# Shaping a Minibinder for a Plant BTB/POZ-MATH Protein

We start with a helical minibinder of 93 residues, which lays its third and fourth helices against BTB/POZ and MATH domain-containing protein 2 from Rhynchospora pubera.

Here is the target sequence: MVRRCVLAARLAVTKFFGCVKGKWKKTITIDDIEPAAFKSMLYFIYSDALPHFEKQDLKIMAQQLLVAADRYDLERLKLLSADLLCENLDSSIVANTLILAERYNCYHLKAKCLEFMSTRKALVAVAATDAFCNLMKSFPTFLEDI

And here is the starting design: GMEEVVELIEELIEVVKKIDSLEEAKEAADKYYEKLKNLKKKFKGSKWYNAASSILDVFNKLVKESDSKSEIIEILAILKKQAKRFIKEAKKS

Here is the predicted structure of the unmutated complex.
């Protein structure tokens, strides 16, 4: 009998390997996955836990794991990554995090990002970030939800 | 393009610096909001439309509800920076 985590790991490896093998003429897909995020994803698949991250790396890693989890259909990792982002929102990451939450239908994370930006002080701080340009391009109607 | 948005925002910043009263500063902001809205219409169908629309929405949300002249100027400077970023990003593609 195959455990659920072993079955999920085989599915994720098949999707990743199929992407790599079918993309030998399109190596961009391979190059789009940060090595540390890929290693952390594999660690999660086989150990059902995330490795320890330094505090300064946690925010970026959680964003990268959310993307990887959605790409490889790892629902539990997707939820875990979204929870990590909810717990660690700040003005430096919230614009990019909202883009990801909207793109990947992470409704609780999206609500938290919008809530974070619901005060004037927070929204002004976010508007000053370089990432805000990307939020305005990717999700131009986000202000209607605040 | 977006250069015209930057020019209008710069012009408004200088106008607001000369105004003493918050209410008069908000009236000036309302006039420039209408100018920006008309300028956005000229971008319809272009790559600038969404960028202009976003700038206008942030302007409406933050500038019109400001509690001080200094906050208006701060927010306008932020919007100018973001408009300039749109121009820079467009040149990269």
């Amino acid at each position: 009998m195959v455990r659920r985590c072993v079955l999920a790991a085989r599915l994720a490896v098949t999707k990743f390997f199929g992407c790599v093998k079918g993309k030998w003429k399109k190596t961009i897909t391979i190059d789009d996955i940060e090595p540390a995020a890929f290693k952390s994803m594999l660690y999660f698949i086989y150990s059902d836990a995330l490795p320890h991250f330094e505090k300064q790396d946690l925010k970026i890693m959680a964003q990268q794991l959310l993307v990887a989890a959605d790409r490889y259909d790892l629902e539990r990792l997707k939820l875990l990554s979204a929870d990590l982002l909810c717990e660690n929102l700040d003005s430096s990451i919230v614009a990019n995090t909202l883009i990801l939450a909207e793109r990947y239908n992470c409704y609780h994370l999206k609500a938290k990002c919008l809530e974070f930006m619901s005060t004037r002080k927070a929204l002004v701080a976010v508007a000053a970030t370089d990432a805000f340009c990307n939020l305005m391009k990717s999700f131009p109607t986000f202000l209607e939800d605040i | 393009g977006m250069e015209e948005v930057v020019e209008l925002i710069e012009e408004l910043i200088e106008v607001v610096k000369k105004i003493d009263s918050l209410e008069e500063a908000k009236e000036a902001a309302d006039k420039y909001y209408e100018k920006l809205k008309n300028l956005k219409k000229k971008f319809k169908g272009s790559k600038w439309y969404n960028a202009a629309s976003s700038i206008l929405d942030v302007f409406n949300k933050l500038v019109k509800e400001s509690d001080s002249k200094s906050e208006i100027i701060e927010i306008l400077a932020i919007l100018k920076k973001q408009a300039k970023r749109f121009i820079k990003e467009a040149k990269k593609s």

All the structures and binding effects we discuss are computed, and none is measured.

On binder helix 3, S54, V58 and L62 meet a largely hydrophobic surface formed by target L123, V124, F132, M136 and L143. On helix 4, I78 rests against target A127 and A128, Q82 hydrogen bonds to the target backbone, and R85 pairs with target D130. At one end, binder L62, S66 and E71 gather around target R120. Throughout, residues numbered above 100 are the target's, and the rest are the binder's.

Each candidate is made from, and compared with, the best design so far, which we call the parent sequence.

## Around target R120

The bottom line on L62S is poorer predicted binding. Leucine lies against target R120, L123 and V124, with a backbone hydrogen bond to R120. Serine still touches the arginine but gives up the rest, and the hydrogen bonds from binder S54 and S66 also disappear. A small polar side chain probably cannot cover this greasy patch, so we keep leucine.

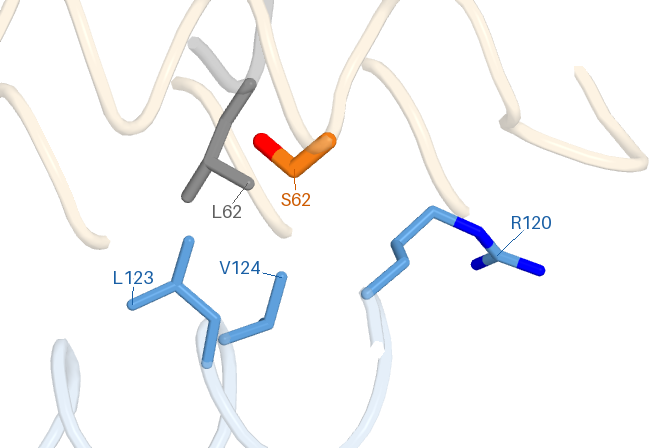
L62S beside target R120, L123 and V124, with the old side chain gray, the new one orange and target residues blue. Throughout, dashed lines are the polar contacts of just the one model drawn; the text follows the consensus of the predictions, so the two can differ.

Next the binder is modified through D57I/S66D/I75W, and its predicted affinity falls steeply. In the parent sequence, D57 grazes target P140 and L143, loop residue S66 hydrogen bonds to R120, and I75 grazes R120 and V124. The candidate cannot be placed reliably on the target. Tryptophan may be too bulky here, but we cannot single out any substitution.

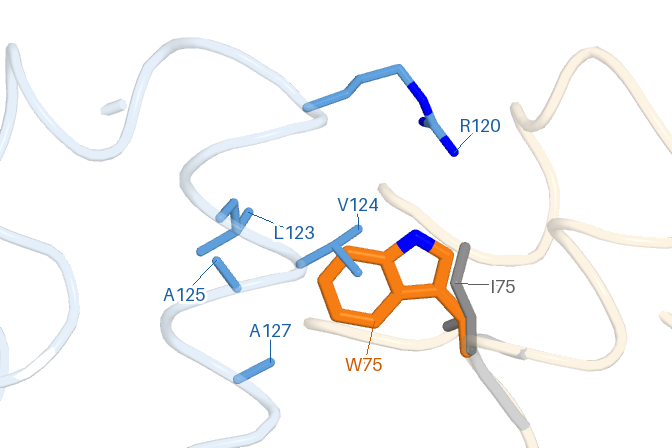
I75W, with the candidate laid onto the parent sequence's pose, near target R120, L123, V124, A125 and A127.

The complex with the E65K/E71Q/I75V candidate is predicted to be less tight than with the parent sequence. On helix 4, Q71 trades the salt bridge to target R120 for a backbone hydrogen bond, and V75 no longer reaches V124. On helix 3, K65 settles against R120, while L62 loses its hydrogen bond. Removing acids and adding a lysine plausibly makes this site less welcoming to an arginine, though the effects are entangled.

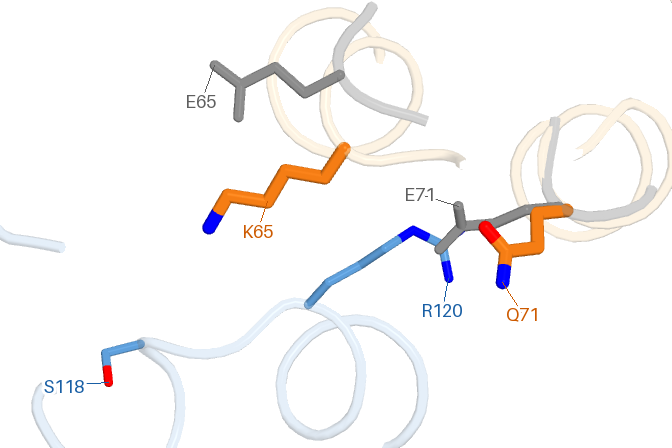
E71Q and E65K near target S118 and R120.

## The target backbone from A127 to C133

For Q82D, the bottom line is much poorer predicted binding. Glutamine hydrogen bonds to the backbone of target A127, T129 and C133 and leans on F132 and M136, whereas aspartate only skims the surface. A likely reason is that an amide can donate hydrogen bonds to backbone carbonyls, while a carboxylate cannot and is costly to bury.

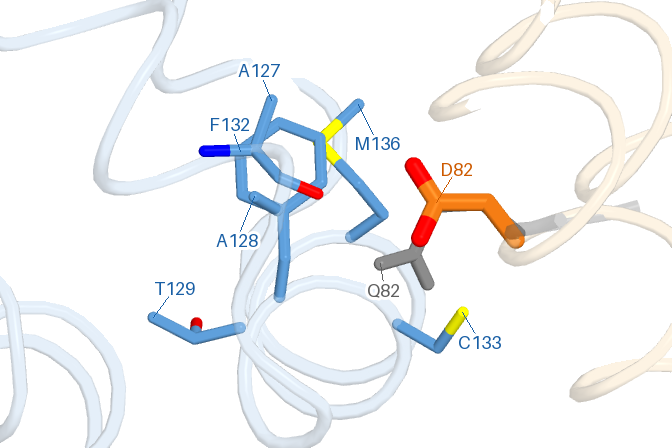
Q82D facing target A127, T129, F132, C133 and M136.

With S54L/E65S/Q82N, predicted affinity rises. On helix 3, L54 gives up serine's hydrogen bond to target M136 but spreads across F132, M136, P140, F142 and L143, and S65 gains a hydrogen bond to R120. N82, still an amide, keeps the bond to the A127 backbone while losing those to T129 and C133. Binder E89 also picks up a salt bridge to target K137. Added hydrophobic burial is an appealing explanation, but the credit belongs to the set, which becomes our parent sequence.

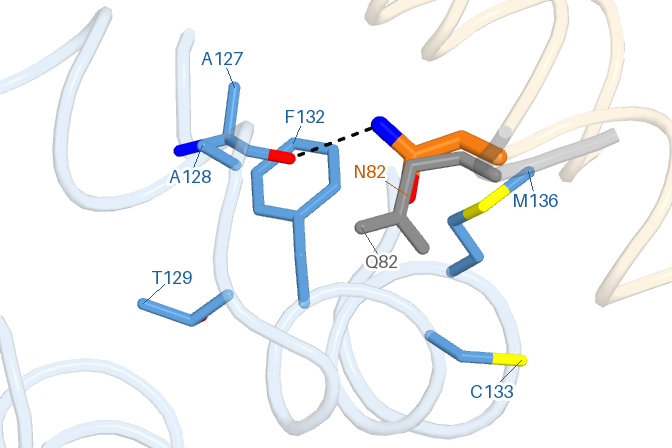
Q82N among target A127, T129, F132, C133 and M136.

The R85K candidate is expected to bind about as tightly as the parent sequence. Arginine, on helix 4, lies along target D130 and C133. Lysine keeps the C133 contact and hydrogen bonds to the D130 backbone, so the exchange seems to disturb little. We stay with arginine.

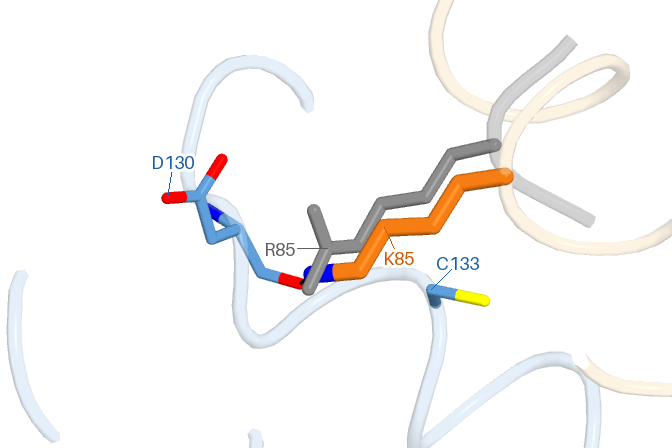
R85K next to target D130 and C133.

## From the binder loop along the helical face

For S66I, the verdict is much poorer predicted binding. The loop serine hydrogen bonds to target R120, which isoleucine hardly reaches, and binder L62 and S65 lose their hydrogen bonds to that arginine too. Because the damage spreads, I suspect the bulky, branched side chain distorts the loop, and that this matters more than the missing hydroxyl.

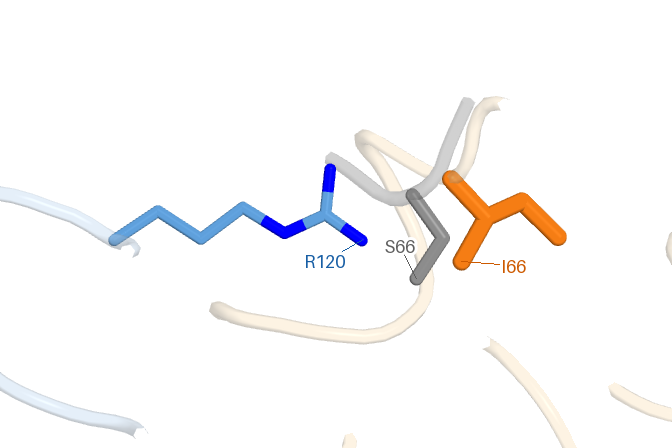
S66I beside target R120.

When the binder is modified through I78V, its computed affinity drops sharply. Isoleucine on helix 4 covers target A127 and A128, and with valine there is no dependable bound structure to inspect. Those alanines offer very little side chain, so the binder may need isoleucine's extra carbon to close the gap.

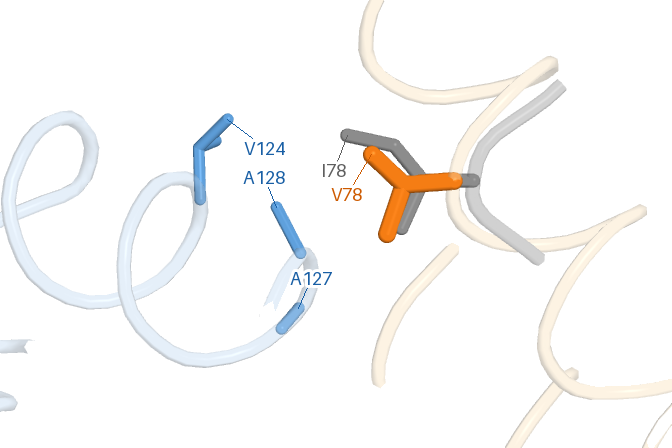
I78V with target V124, A127 and A128.

The modelled complex with the L54G candidate is weaker than with the parent sequence. Leucine's reach over target F132, M136, P140, F142 and L143 shrinks to a glancing touch on M136, and neighbouring binder I55 loses its M136 contact. Glycine presumably leaves this hydrophobic patch uncovered, and it may also loosen helix 3.

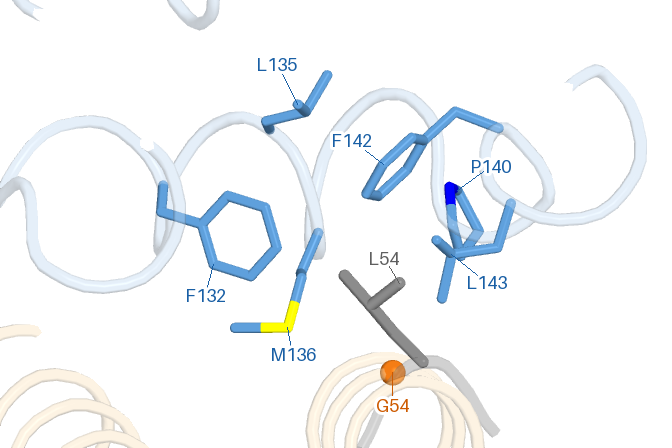
L54G against target F132, M136, P140, F142 and L143.

The bottom line on S65E/I73L/N82Q is a large loss of predicted binding. Positions 65 and 82 return to their starting residues, while position 73 on helix 4 stays clear of the target. Q82 adds a hydrogen bond to the target T129 backbone but leaves M136. E65 now bonds to R120 through backbone, and L62 loses its own bond there. The shorter S65 and N82 may suit the L54 background better, though we cannot separate their roles.

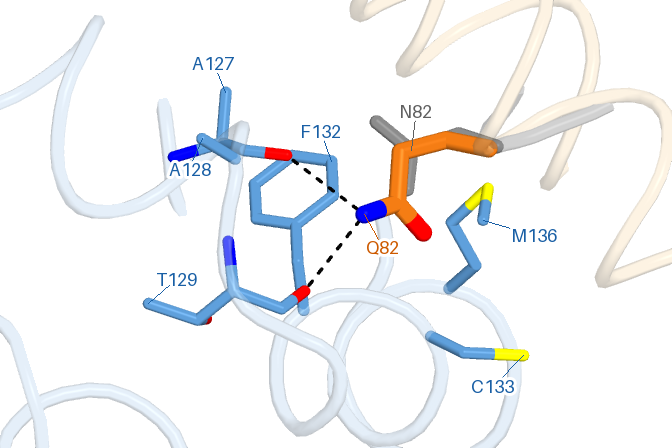
N82Q near target A127, T129, F132 and M136.

## Around target F132 and M136

Through I55H, the binder's predicted affinity rises. Isoleucine on helix 3 touches target M136, and histidine reaches both M136 and F132. Nearby, binder W48 and A51 gain contact with target K137, and A51 with M136, although L54 lets go of F132 and F142, and N50 of P140. The flat ring may fit well between phenylalanine and methionine, reseating this end of the helix. We carry H55 forward in the parent sequence.

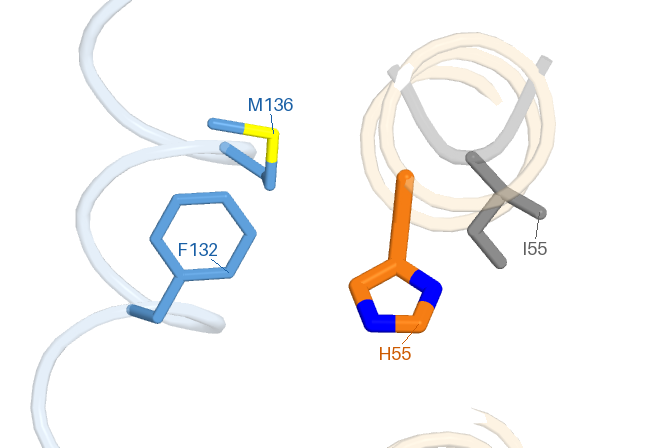
I55H beside target F132 and M136.

The V58F candidate is predicted to bind far less tightly than this new parent sequence. Valine, in the middle of helix 3, sits on target F142 and L143. Phenylalanine reaches L123, F132 and L143, but binder A51 and L54 come away from M136, and L62 from L123. The larger ring seems to act as a wedge, lifting its neighbours off the surface.

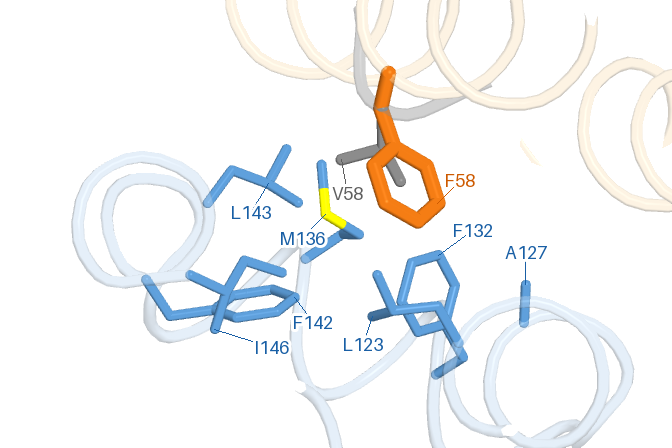
V58F among target L123, F132, M136, F142 and L143.

## The rim and the length of helix 3

For E27K/I73L/R85A, the upshot is essentially unchanged predicted binding. Positions 27, on helix 2, and 73 have no lasting contact with the target before or after. Alanine at 85 gives up a salt bridge and hydrogen bond to target D130, while binder V58 gains contact with F132. That salt bridge may be worth little, as is common where water competes, unless the other changes compensate. The parent sequence stands.

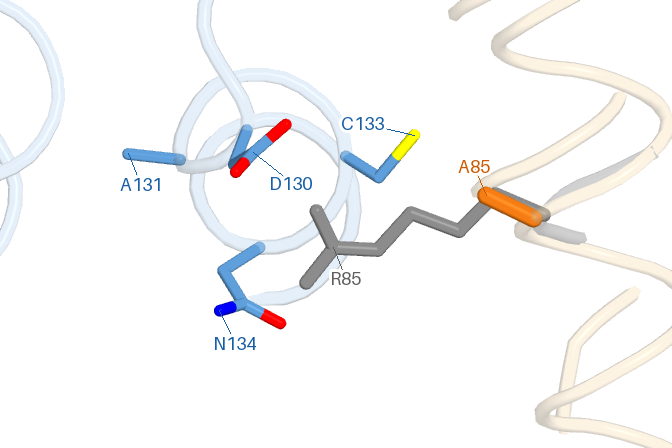
R85A near target D130, A131, C133 and N134.

With F59R/K61R/L62I, all on helix 3, computed affinity falls a long way. In the parent sequence, F59 rests on target A127, K61 brushes L143 and I146, and L62 covers R120, L123 and V124. No trustworthy arrangement emerges for the candidate. Burying a charge at 59 or changing the branching at 62 could each spoil the fit, but both remain guesses.

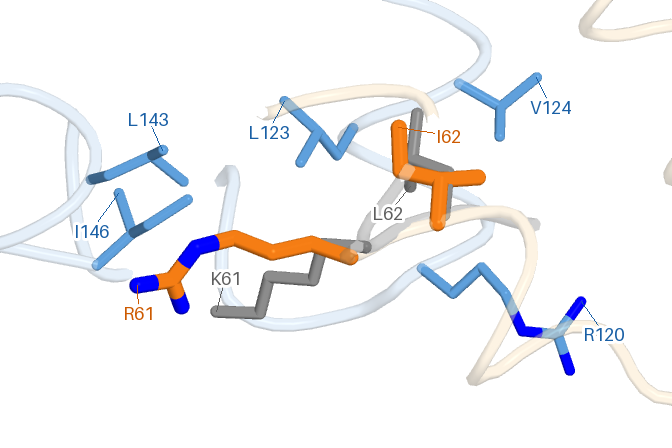
K61R and L62I, with the candidate laid onto the parent sequence's pose, near target R120, L123, V124, L143 and I146.

The complex with the E34K/W48F/A51P candidate is modelled as about equal in strength to that of the parent sequence. Early in helix 3, F48 touches target K137 as tryptophan does, and P51 keeps alanine's contacts with M136 and K137. Position 34, on helix 2, stays off the interface. A salt bridge from binder E89 to K137 appears without evident benefit, and we carry none of this forward.

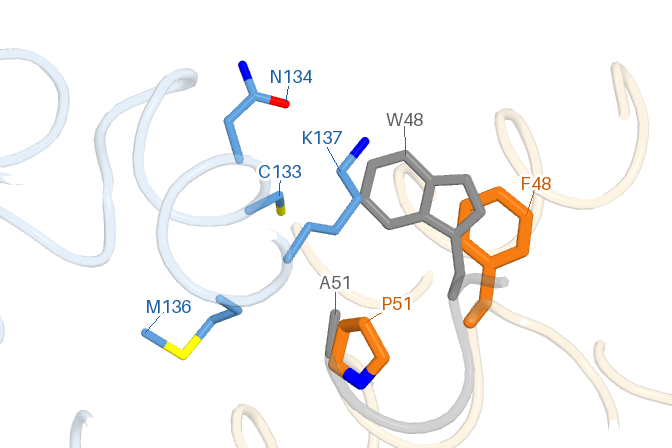
A51P and W48F beside target C133, N134, M136 and K137.

The bottom line on K26L/A51P/S66A is that predicted binding is about the same, so the parent sequence stays. Position 26 on helix 2 remains away from the target, and proline again preserves the contacts with M136 and K137. By now S66 only grazes target R120, and alanine does likewise. This fits the idea that the loop needs a small residue more than a hydroxyl.

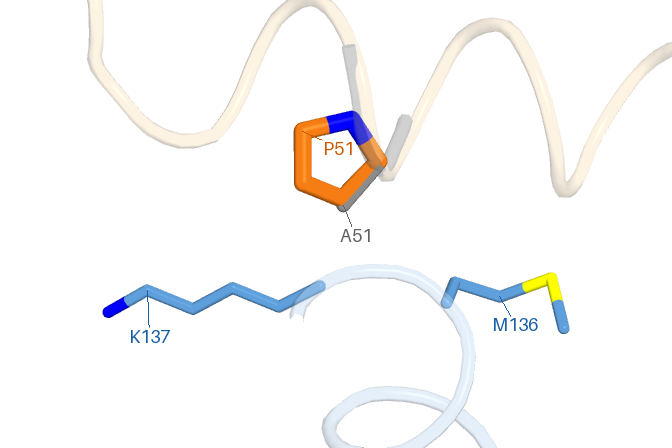
A51P with target M136 and K137.

## Facing target A128 and P140

When we modify the binder through K81V, predicted affinity falls sharply. Lysine reaches from helix 4 to hydrogen bond with the backbone of target A128, while valine makes no lasting contact. Valine has neither the length nor a side-chain donor, and it is less comfortable in a helix, any of which could contribute.

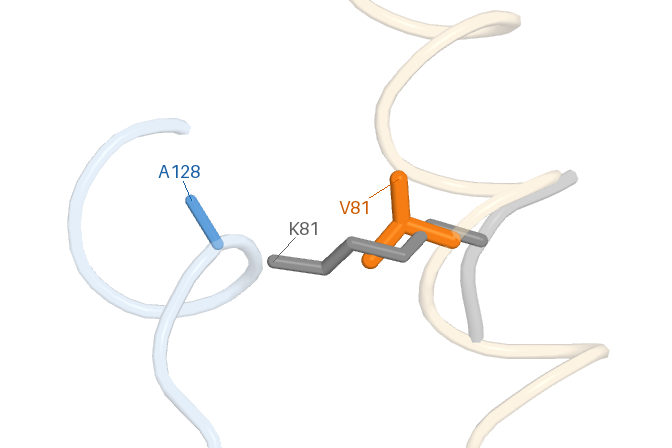
K81V beside target A128.

The L54M candidate is expected to bind less tightly than the parent sequence. Methionine touches target M136, P140 and L143 just as leucine does, and binder K61 and E89 even gain polar contacts with target I146 and K137, respectively. The contacts do not explain this loss, though a more flexible side chain may cost more to hold still.

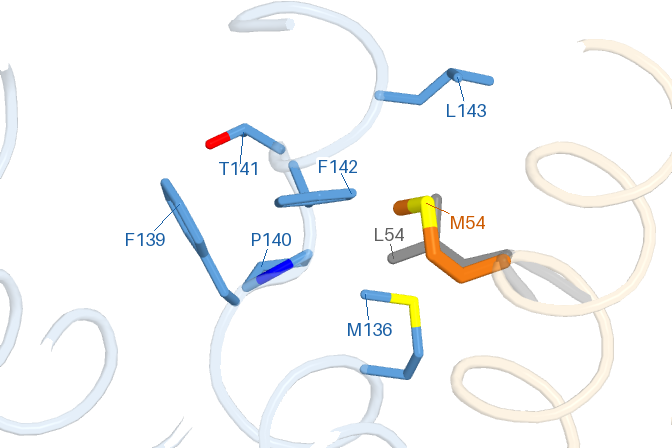
L54M against target M136, P140, F142 and L143.

For N82R, the verdict is much poorer predicted binding. Arginine keeps asparagine's hydrogen bond to the target A127 backbone and its contact with C133, and adds bonds to the A128 and T129 backbone. From contacts alone we would expect a gain. Perhaps housing a long, charged side chain here costs more than those bonds repay.

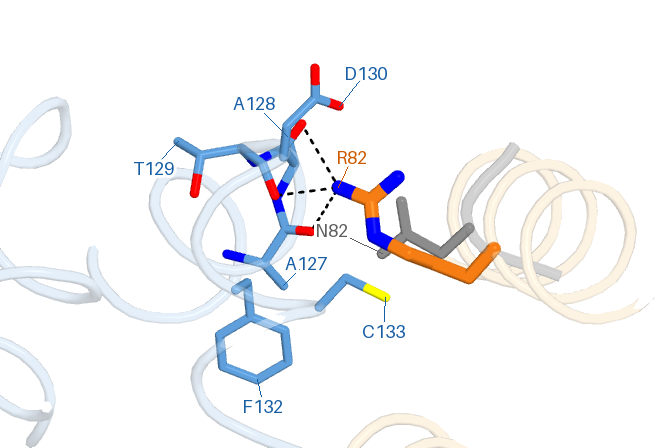
N82R facing target A127, A128, T129 and C133.

## The interface as a whole

The best design overall carries S54L/I55H/E65S/Q82N. It is predicted to bind better than the starting design, and its interface is modelled with confidence.

Here is its sequence: GMEEVVELIEELIEVVKKIDSLEEAKEAADKYYEKLKNLKKKFKGSKWYNAASLHLDVFNKLVKSSDSKSEIIEILAILKKNAKRFIKEAKKS

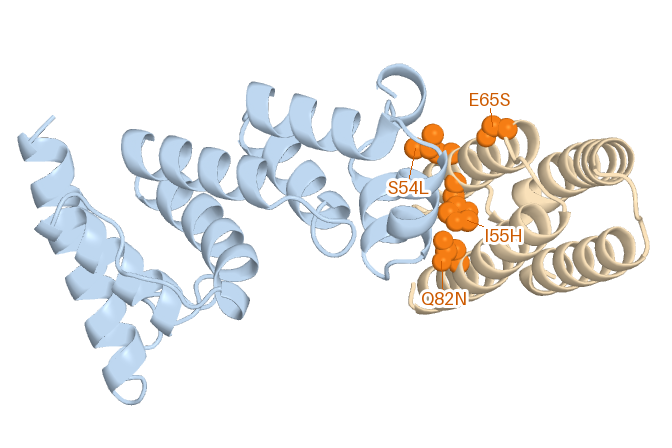
The whole final complex, with the target pale blue, the binder pale orange and the side chains that differ from the start as orange spheres.

So what does this target want? Along binder helix 3, the predictions favor closely fitted cover for the target's hydrophobic surface: leucine at 54 over M136, P140 and L143, histidine at 55 against F132 and M136, a compact valine at 58, and leucine at 62 over L123 and V124. Along helix 4, they favor isoleucine at 78 and hydrogen bond donors for the target backbone, namely lysine at 81 and a neutral amide at 82, which is asparagine in the best combination.

Around target R120, the favored arrangement has serine at binder position 65, a small residue at 66 and an acid at 71, although the evidence for 65 and 71 comes only from combined substitutions. Positions 48, 51 and 85 appear more forgiving.

The predictions argue against extra bulk at 58 or 66, smaller side chains at 54, 62, 78 or 81, methionine at 54, and a charge of either sign at 82. On this surface, they favor a side chain that fits its space and leaves its neighbours seated over one that simply adds contacts.